# Design review: a minibinder against a bacterial short-chain dehydrogenase

The starting design was a 93-residue minibinder with three helices and a short strand, set against a bacterial short-chain dehydrogenase sequence that may represent one domain of the enzyme. All structures and binding outcomes here were predicted, with no experimental measurements behind them.

Target: MLIKNLAAEFGKFNIRTNAIAPGLIRTDFAKALWENPEILKASTATCPMKRIGEPDEIAGAAVFLASEAGSFVNGHTLVIDGGSIV

Starting design: QNYRYFLLLFVFNIKNVSEEKKKEVFKTALKRISEYNKEQGNVEGHDGDRFFLDGIMLKYIKKLKEKYKDDEAVLKVLSDIEKEAKELLKLAQ

The predicted pose of the binder on its target:
């Protein structure tokens, strides 16, 4: 809803607005989480791909959304979590 | 338990928009996303919504520029994206 509202508000200025909702990613920012064996085990147990994500796996999507290849994508929240479902 | 962040990604087609409008739009969007993430508890005590734009995306673009350094067309696309991302980060301050 929020991303859809921003996209609607800014689209008339030729500004696209999208979001990425990542799962657990091996970043320095989330180090406290993926270094915790219980959290890591719980995350990978509910992830069909059976692993934590890497930073480049999020960054590539950001480049796509920002580039001409994604020029008709607007108001979308892209979930990147290896198929994790609770 | 699943653990998620939200990352606001501004569209980088703002070259025909005045500098004042760019600043207003970017500040408004970052504020709303930051408030939304805080209300959802999706940020682990850090400025997570800026982390991906500043650190991960720009680092990845640098890797791609090296990988495709002999491809003028790809380098041009990557440079345009990098320039616009850096511009938006400055406007968000």

The binder's first helix lay against target L2, L6 and F10, and its second against the target helix running from P55 to A66. Salt bridges joined binder R32 to target E9 and binder K63 to target D56. Each candidate carried mutations in the binder and was compared with the template, the best design up to that point.

## 1. Positions 10 and 48

This candidate changed F to K at position 10, in the strand, and G to I at position 48, in the second helix. The old residues only grazed target R16 and F29, respectively. Predicted binding was about level with the template, which stayed.

K10 hydrogen-bonded to the backbones of target R16 and A66, and I48 met target F29. However, the pose shifted and binder F12 lost target A66, so gains and losses may have cancelled.

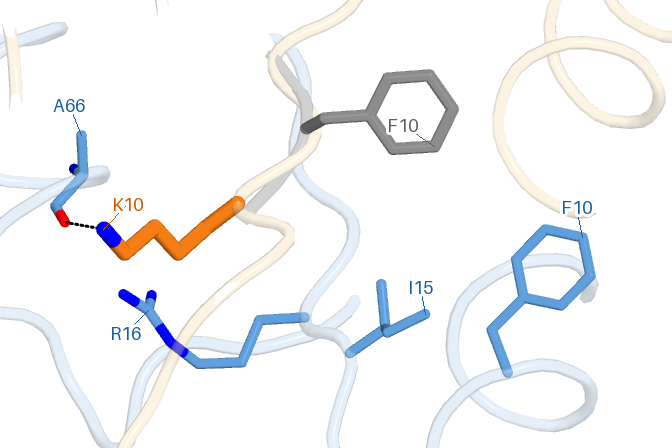
F to K at position 10 near target F10, I15, R16 and A66, with the old side chain gray, the new one orange and target residues blue. Here and below, any dashes link polar atoms that lie close in one sampled model; the description keeps to bonds found in a majority of the models.

## 2. Positions 6 and 81

The mutations were F to L at loop position 6, which had brushed target I20 and A21, and I to A at position 81 in the third helix, which had touched target S67. Against the template, the candidate was predicted to bind far tighter, and it took over.

L6 nestled against target I3, A19 and A21, while A81 met target V63. Binder V11 also reached target A66. Smaller side chains perhaps allowed closer seating on this nonpolar surface, though neither mutation was tested alone.

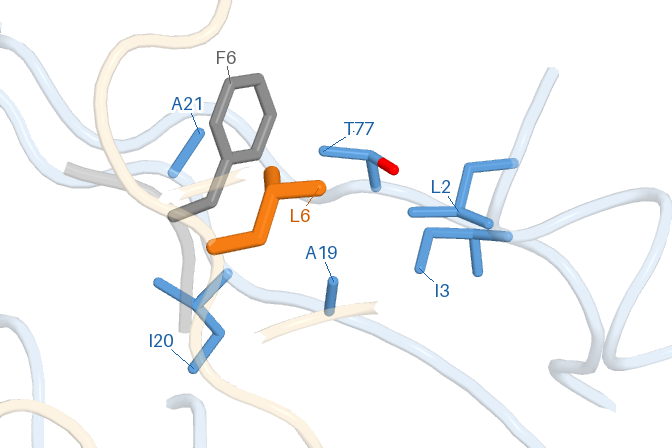
F to L at position 6 among target L2, I3, A19, I20, A21 and T77.

## 3. Positions 9 and 81

Next came L to T at position 9 and A to G at position 81. Binder L9 had paired its backbone with target N18 and leaned on I20, A62 and L65; A81 had touched target V63. The models suggested this candidate might well bind less tightly than the template.

T9 kept the pairing but lost target A62 and L65, and G81 lost target V63. Both mutations removed nonpolar surface, which probably outweighed threonine's added hydrogen bond to target N18.

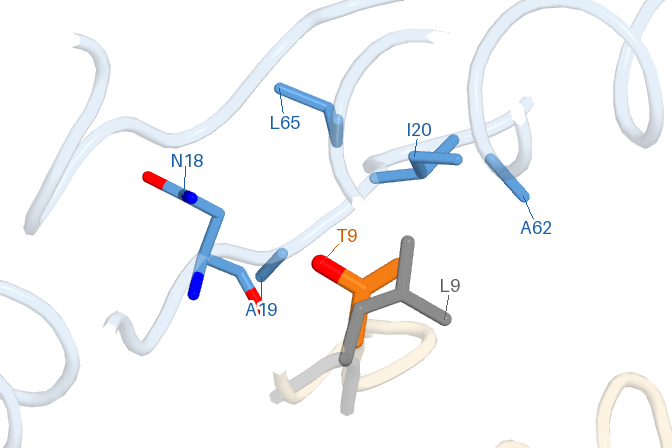
L to T at position 9 near target N18, A19, I20, A62 and L65.

## 4. Positions 1 and 13

Two loop sites changed: Q to R at position 1, formerly just within reach of target I85, and N to D at position 13, formerly against target N14. Modelled binding was looser than the template's.

R1 found no lasting partner, while D13 made a backbone hydrogen bond with target N14. Binder F52 lost target A62, but the local contacts offered no clear explanation.

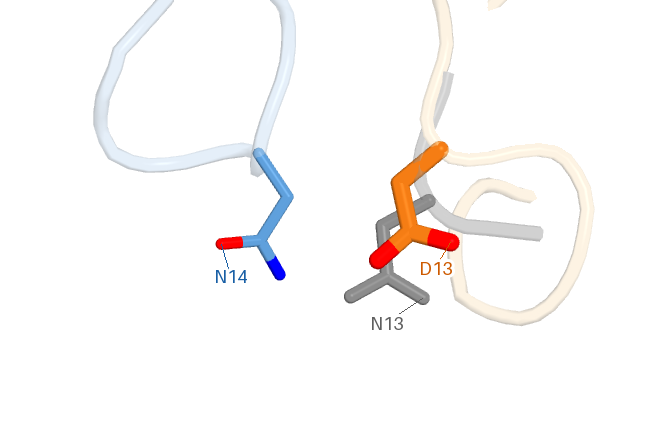
N to D at position 13 beside target N14.

## 5. Positions 7 and 43

This candidate combined L to E at position 7, whose backbone paired with target I20, and V to F at loop position 43, which touched target F29. The comparison predicted weaker binding than the template.

E7 kept the backbone bond, but F43 made no stable contact and binder F51 also left target F29. That loss, or a charge placed in nonpolar surroundings, could have been responsible.

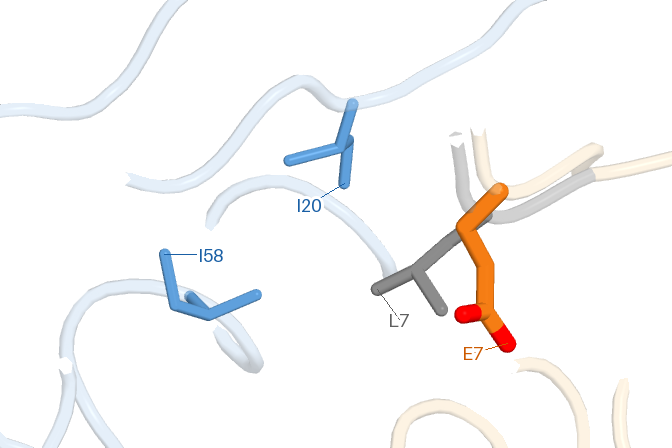
L to E at position 7 with target I20 and I58.

## 6. Positions 8 and 29

The mutations were L to I at position 8, loosely beside target T17 and N18, and A to I at position 29 in the first helix, against target L6. By prediction, the candidate might well hold the target less tightly than the template.

I29 additionally reached target F10, but the pose moved. I8 paired with target I20, and binder L9 lost its bond to target N18, suggesting that the strand had slipped out of register.

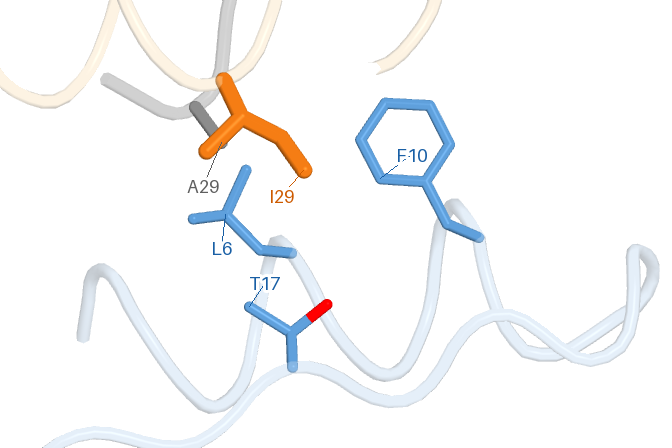
A to I at position 29 near target L6, F10 and T17.

## 7. Positions 12 and 60

Here F to Y at position 12 accompanied Y to N at position 60. Binder F12 had touched target I15, and Y60, in the second helix, had covered target D56, A59, G60 and V63. Predicted binding was far looser than the template's.

No reliable pose emerged, so new contacts could not be read. Losing the broad ring over the target helix was a plausible cause, although the hydroxyl added at position 12 could also have mattered.

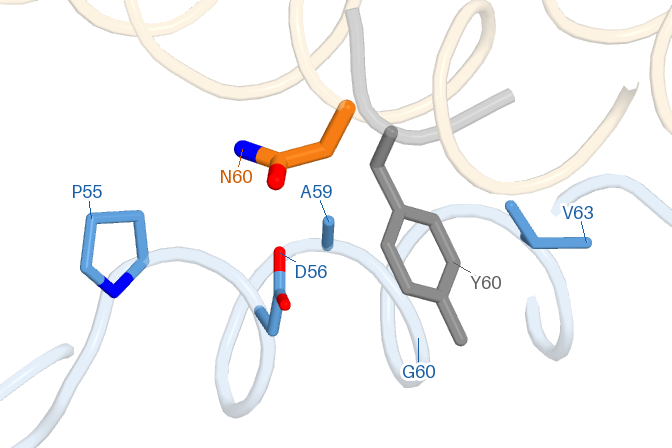
Y to N at position 60 with target P55, D56, A59, G60 and V63.

## 8. Positions 9 and 60

The changes were L to I at position 9, which had paired with target N18 and met I20, A62 and L65, and Y to H at position 60, which had spanned target D56 to V63. Versus the template, binding was computed to be much weaker.

I9 retained only target I20, and H60 only target D56 and A59. Earlier branching at one site and a smaller, more polar ring at the other probably covered the target helix less well.

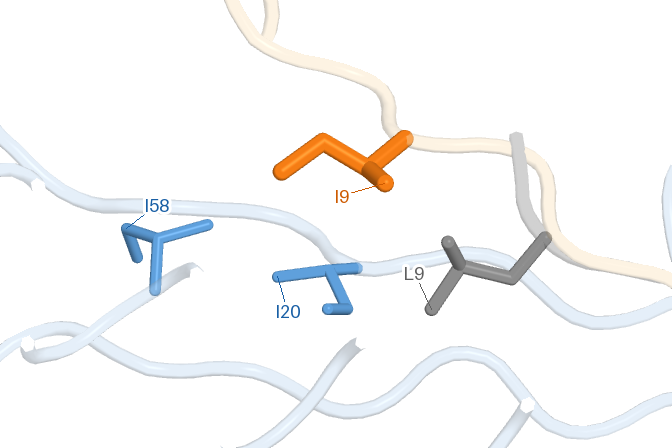
L to I at position 9, with the old binder laid onto the new pose and target I20 and I58 drawn.

## 9. Positions 6 and 56

This candidate changed L to Y at position 6, previously against target I3, A19 and A21, and I to M at position 56 in the second helix, previously against target T27 and P55. It was expected to bind less tightly than the template.

Y6 kept only target A21, and M56 only target P55. Like the original phenylalanine, tyrosine may have been too bulky for position 6.

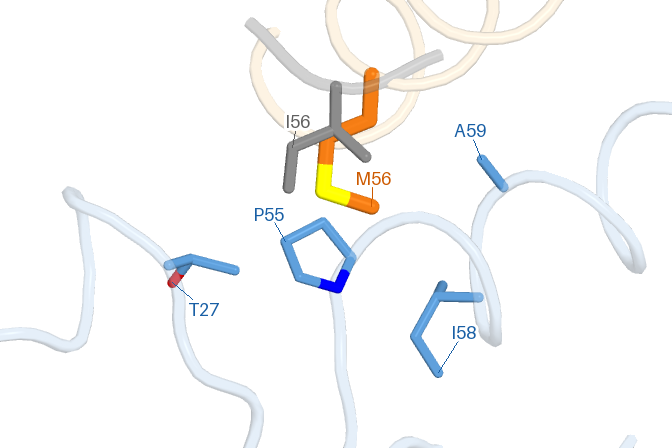
I to M at position 56 near target T27, P55, I58 and A59.

## 10. Positions 9 and 13

The mutations were L to M at position 9, the strand residue facing target I20, A62 and L65, and N to S at position 13, next to target N14. The prediction was for looser binding than the template.

M9 preserved all of leucine's contacts, while S13 only skimmed target F13 and N14. Methionine's flexibility or the thinner loop contact might have been the cost.

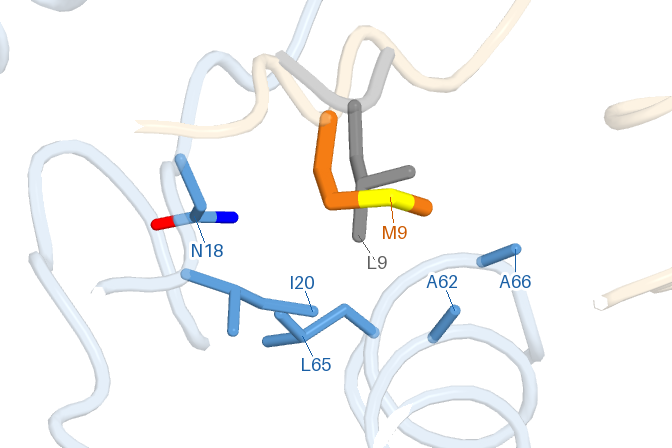
L to M at position 9 among target N18, I20, A62, L65 and A66.

## 11. Positions 10 and 72

F to L at position 10 came with E to K at position 72, in the third helix. Binder F10 had touched target F10, I15 and T17; E72 had no regular partner. This candidate was predicted to bind tighter and became the template.

L10 touched only target T17, K72 stayed clear, and binder I56 regained target A59. The contacts did not explain the gain, which might have reflected an easier fit or the altered charge.

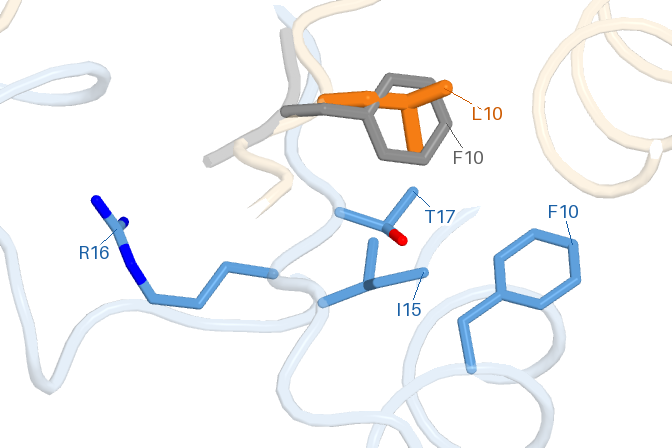
F to L at position 10 near target F10, I15, R16 and T17.

## 12. Positions 8 and 16

The pair was L to R at position 8 and N to D at loop position 16. The old residues had lightly touched target T17 and N18, and target N14, respectively. The models suggested much less tight binding than the template.

R8 made only glancing contacts, and D16 had no stable partner. Binder L7 lost its bond to target I20 while binder L10 paired with target N18, again suggesting a slipped strand.

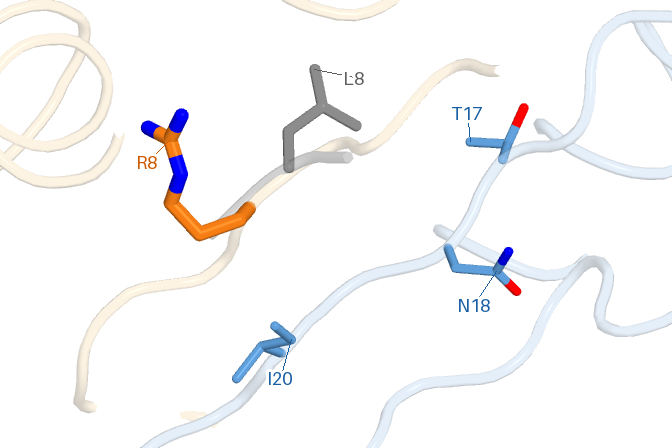
L to R at position 8 near target T17, N18 and I20.

## 13. Positions 10 and 12

This candidate changed L to V at position 10, against target T17, and F to I at position 12, against target I15. Modelled binding was far looser than the template's.

I12 still met target I15, but V10 scarcely reached the target, and binder F51 lost target T27 and F29. Valine may have been too short, though the paired change left that uncertain.

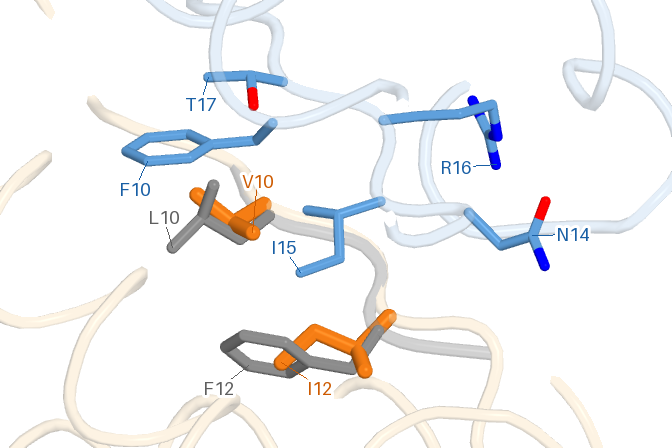
L to V at position 10 and F to I at position 12, with target F10, N14, I15, R16 and T17.

## 14. Positions 7 and 29

The mutations were L to F at position 7, which had paired with target I20 and touched P22, and A to V at position 29, which had grazed target L6 and F10. Against the template, weaker binding was predicted.

V29 pressed more firmly on both neighbors, but F7 lost the backbone bond and binder I33 lost target L2. The added bulk possibly pushed the surfaces apart.

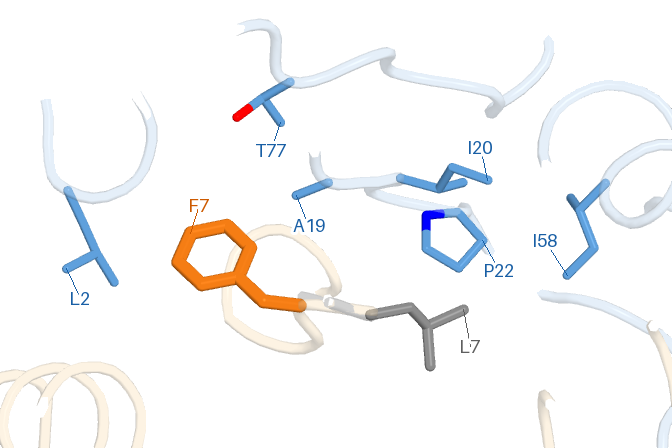
L to F at position 7 near target L2, A19, I20, P22, I58 and T77.

## 15. Positions 14 and 39

Here I to G at loop position 14 joined E to K at position 39, in the first helix. Neither old residue consistently touched the target. The models suggested this candidate might well bind more tightly, and it replaced the template.

Neither new residue made lasting contact either, so any benefit was presumably indirect, perhaps through a freer loop or altered charge.

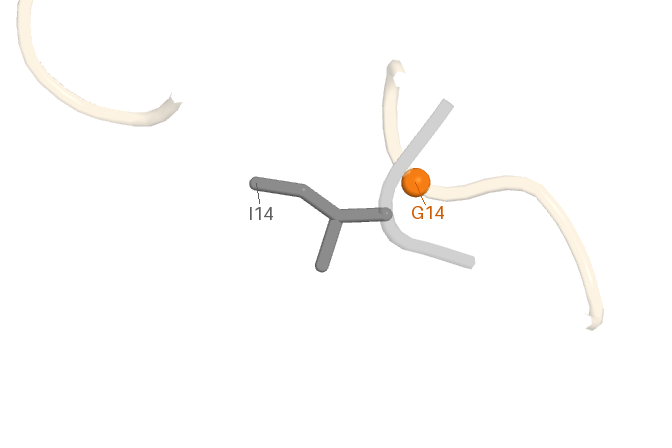
I to G at position 14, with no target residue close enough to draw.

## 16. Positions 3 and 29

The changes were Y to K at loop position 3, which had covered target A21, T77 and V79, and A to P at position 29, against target L6. Computed binding was far looser than the template's.

K3 left the target surface, and a new salt bridge from binder R4 to target D81 apparently did not compensate. P29 touched target L6 and F10, but proline may have distorted the helix.

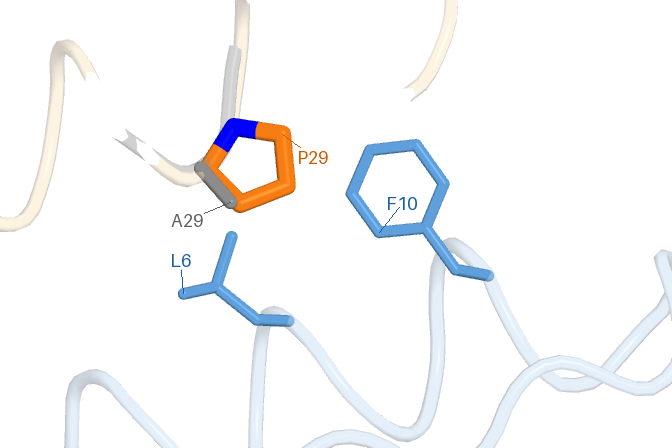
A to P at position 29 beside target L6 and F10.

## 17. Positions 5 and 84

This candidate carried Y to G at loop position 5, which had skimmed target I20, A21 and P22, and E to K at position 84 in the third helix, marginally beside target A66. It was predicted to bind much more weakly than the template.

Both sites kept their faint contacts, but binder Y3 lost target A21 and V79. Glycine may have loosened the loop that positioned that ring.

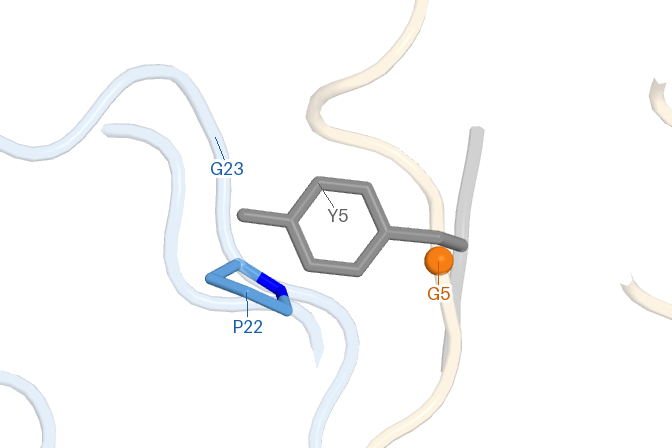
Y to G at position 5 near target P22 and G23.

## 18. Positions 36 and 81

The mutations were Y to F at position 36 in the first helix, against target L2, and A to I at position 81, against target V63. The candidate was expected to bind far less tightly than the template.

F36 kept target L2. I81 traded target V63 for S67, as in the starting design, and binder D80 lost target S67. Isoleucine probably held the third helix away, although the missing hydroxyl could have contributed.

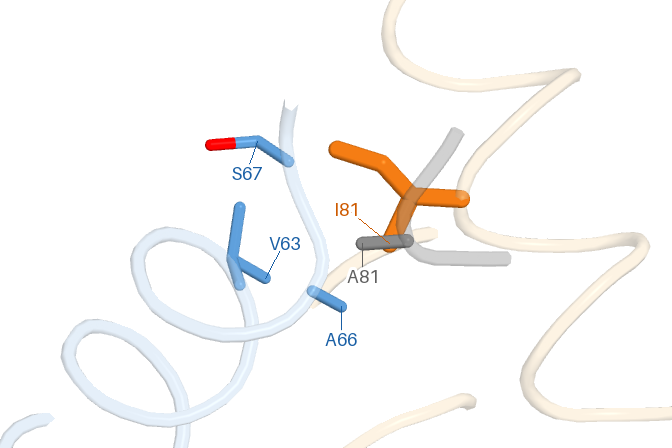
A to I at position 81 near target V63, A66 and S67.

## The overall best design

Candidate 15 ranked best, with a confidently modelled interface and far tighter predicted binding than the start. It carried the mutations from candidates 2, 11 and 15: L6, L10, G14, K39, K72 and A81.

Final design: QNYRYLLLLLVFNGKNVSEEKKKEVFKTALKRISEYNKKQGNVEGHDGDRFFLDGIMLKYIKKLKEKYKDDKAVLKVLSDAEKEAKELLKLAQ

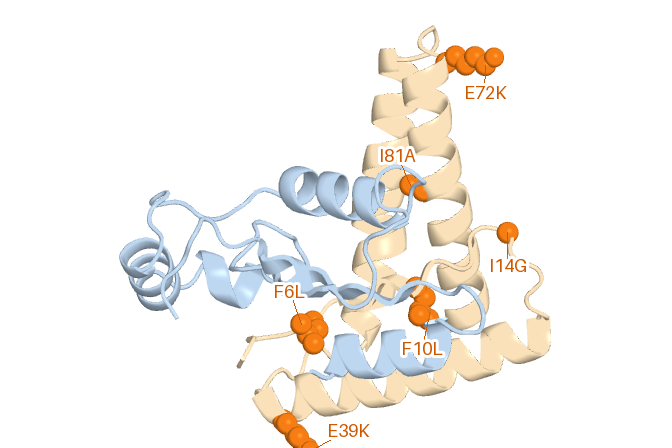
The final complex, with the target pale blue, the binder pale orange and side chains that differ from the start as orange spheres.

## What the target wanted

The predictions favored a binder strand held in register, with L7, L9 and V11 pairing with the backbones of target I20, N18 and R16. Leucine was preferred at binder positions 6 to 10, with position 9 reaching target A62 and L65. Tyrosine suited position 3, over target A21, T77 and V79, and position 60, across the target helix from D56 to V63. Alanine suited the close approaches at positions 29 and 81. The remaining nonpolar helix contacts and the salt bridges from binder R32 and K63 were present in both the starting and final designs.

The predictions disfavored rings at positions 6 and 7, charges at 7 and 8, extra bulk at 29 and 81, and loss of tyrosine at 3, 5 or 60. Added contacts rarely helped when the strand pairing slipped. Because every candidate changed two sites, each single-position preference remained an inference.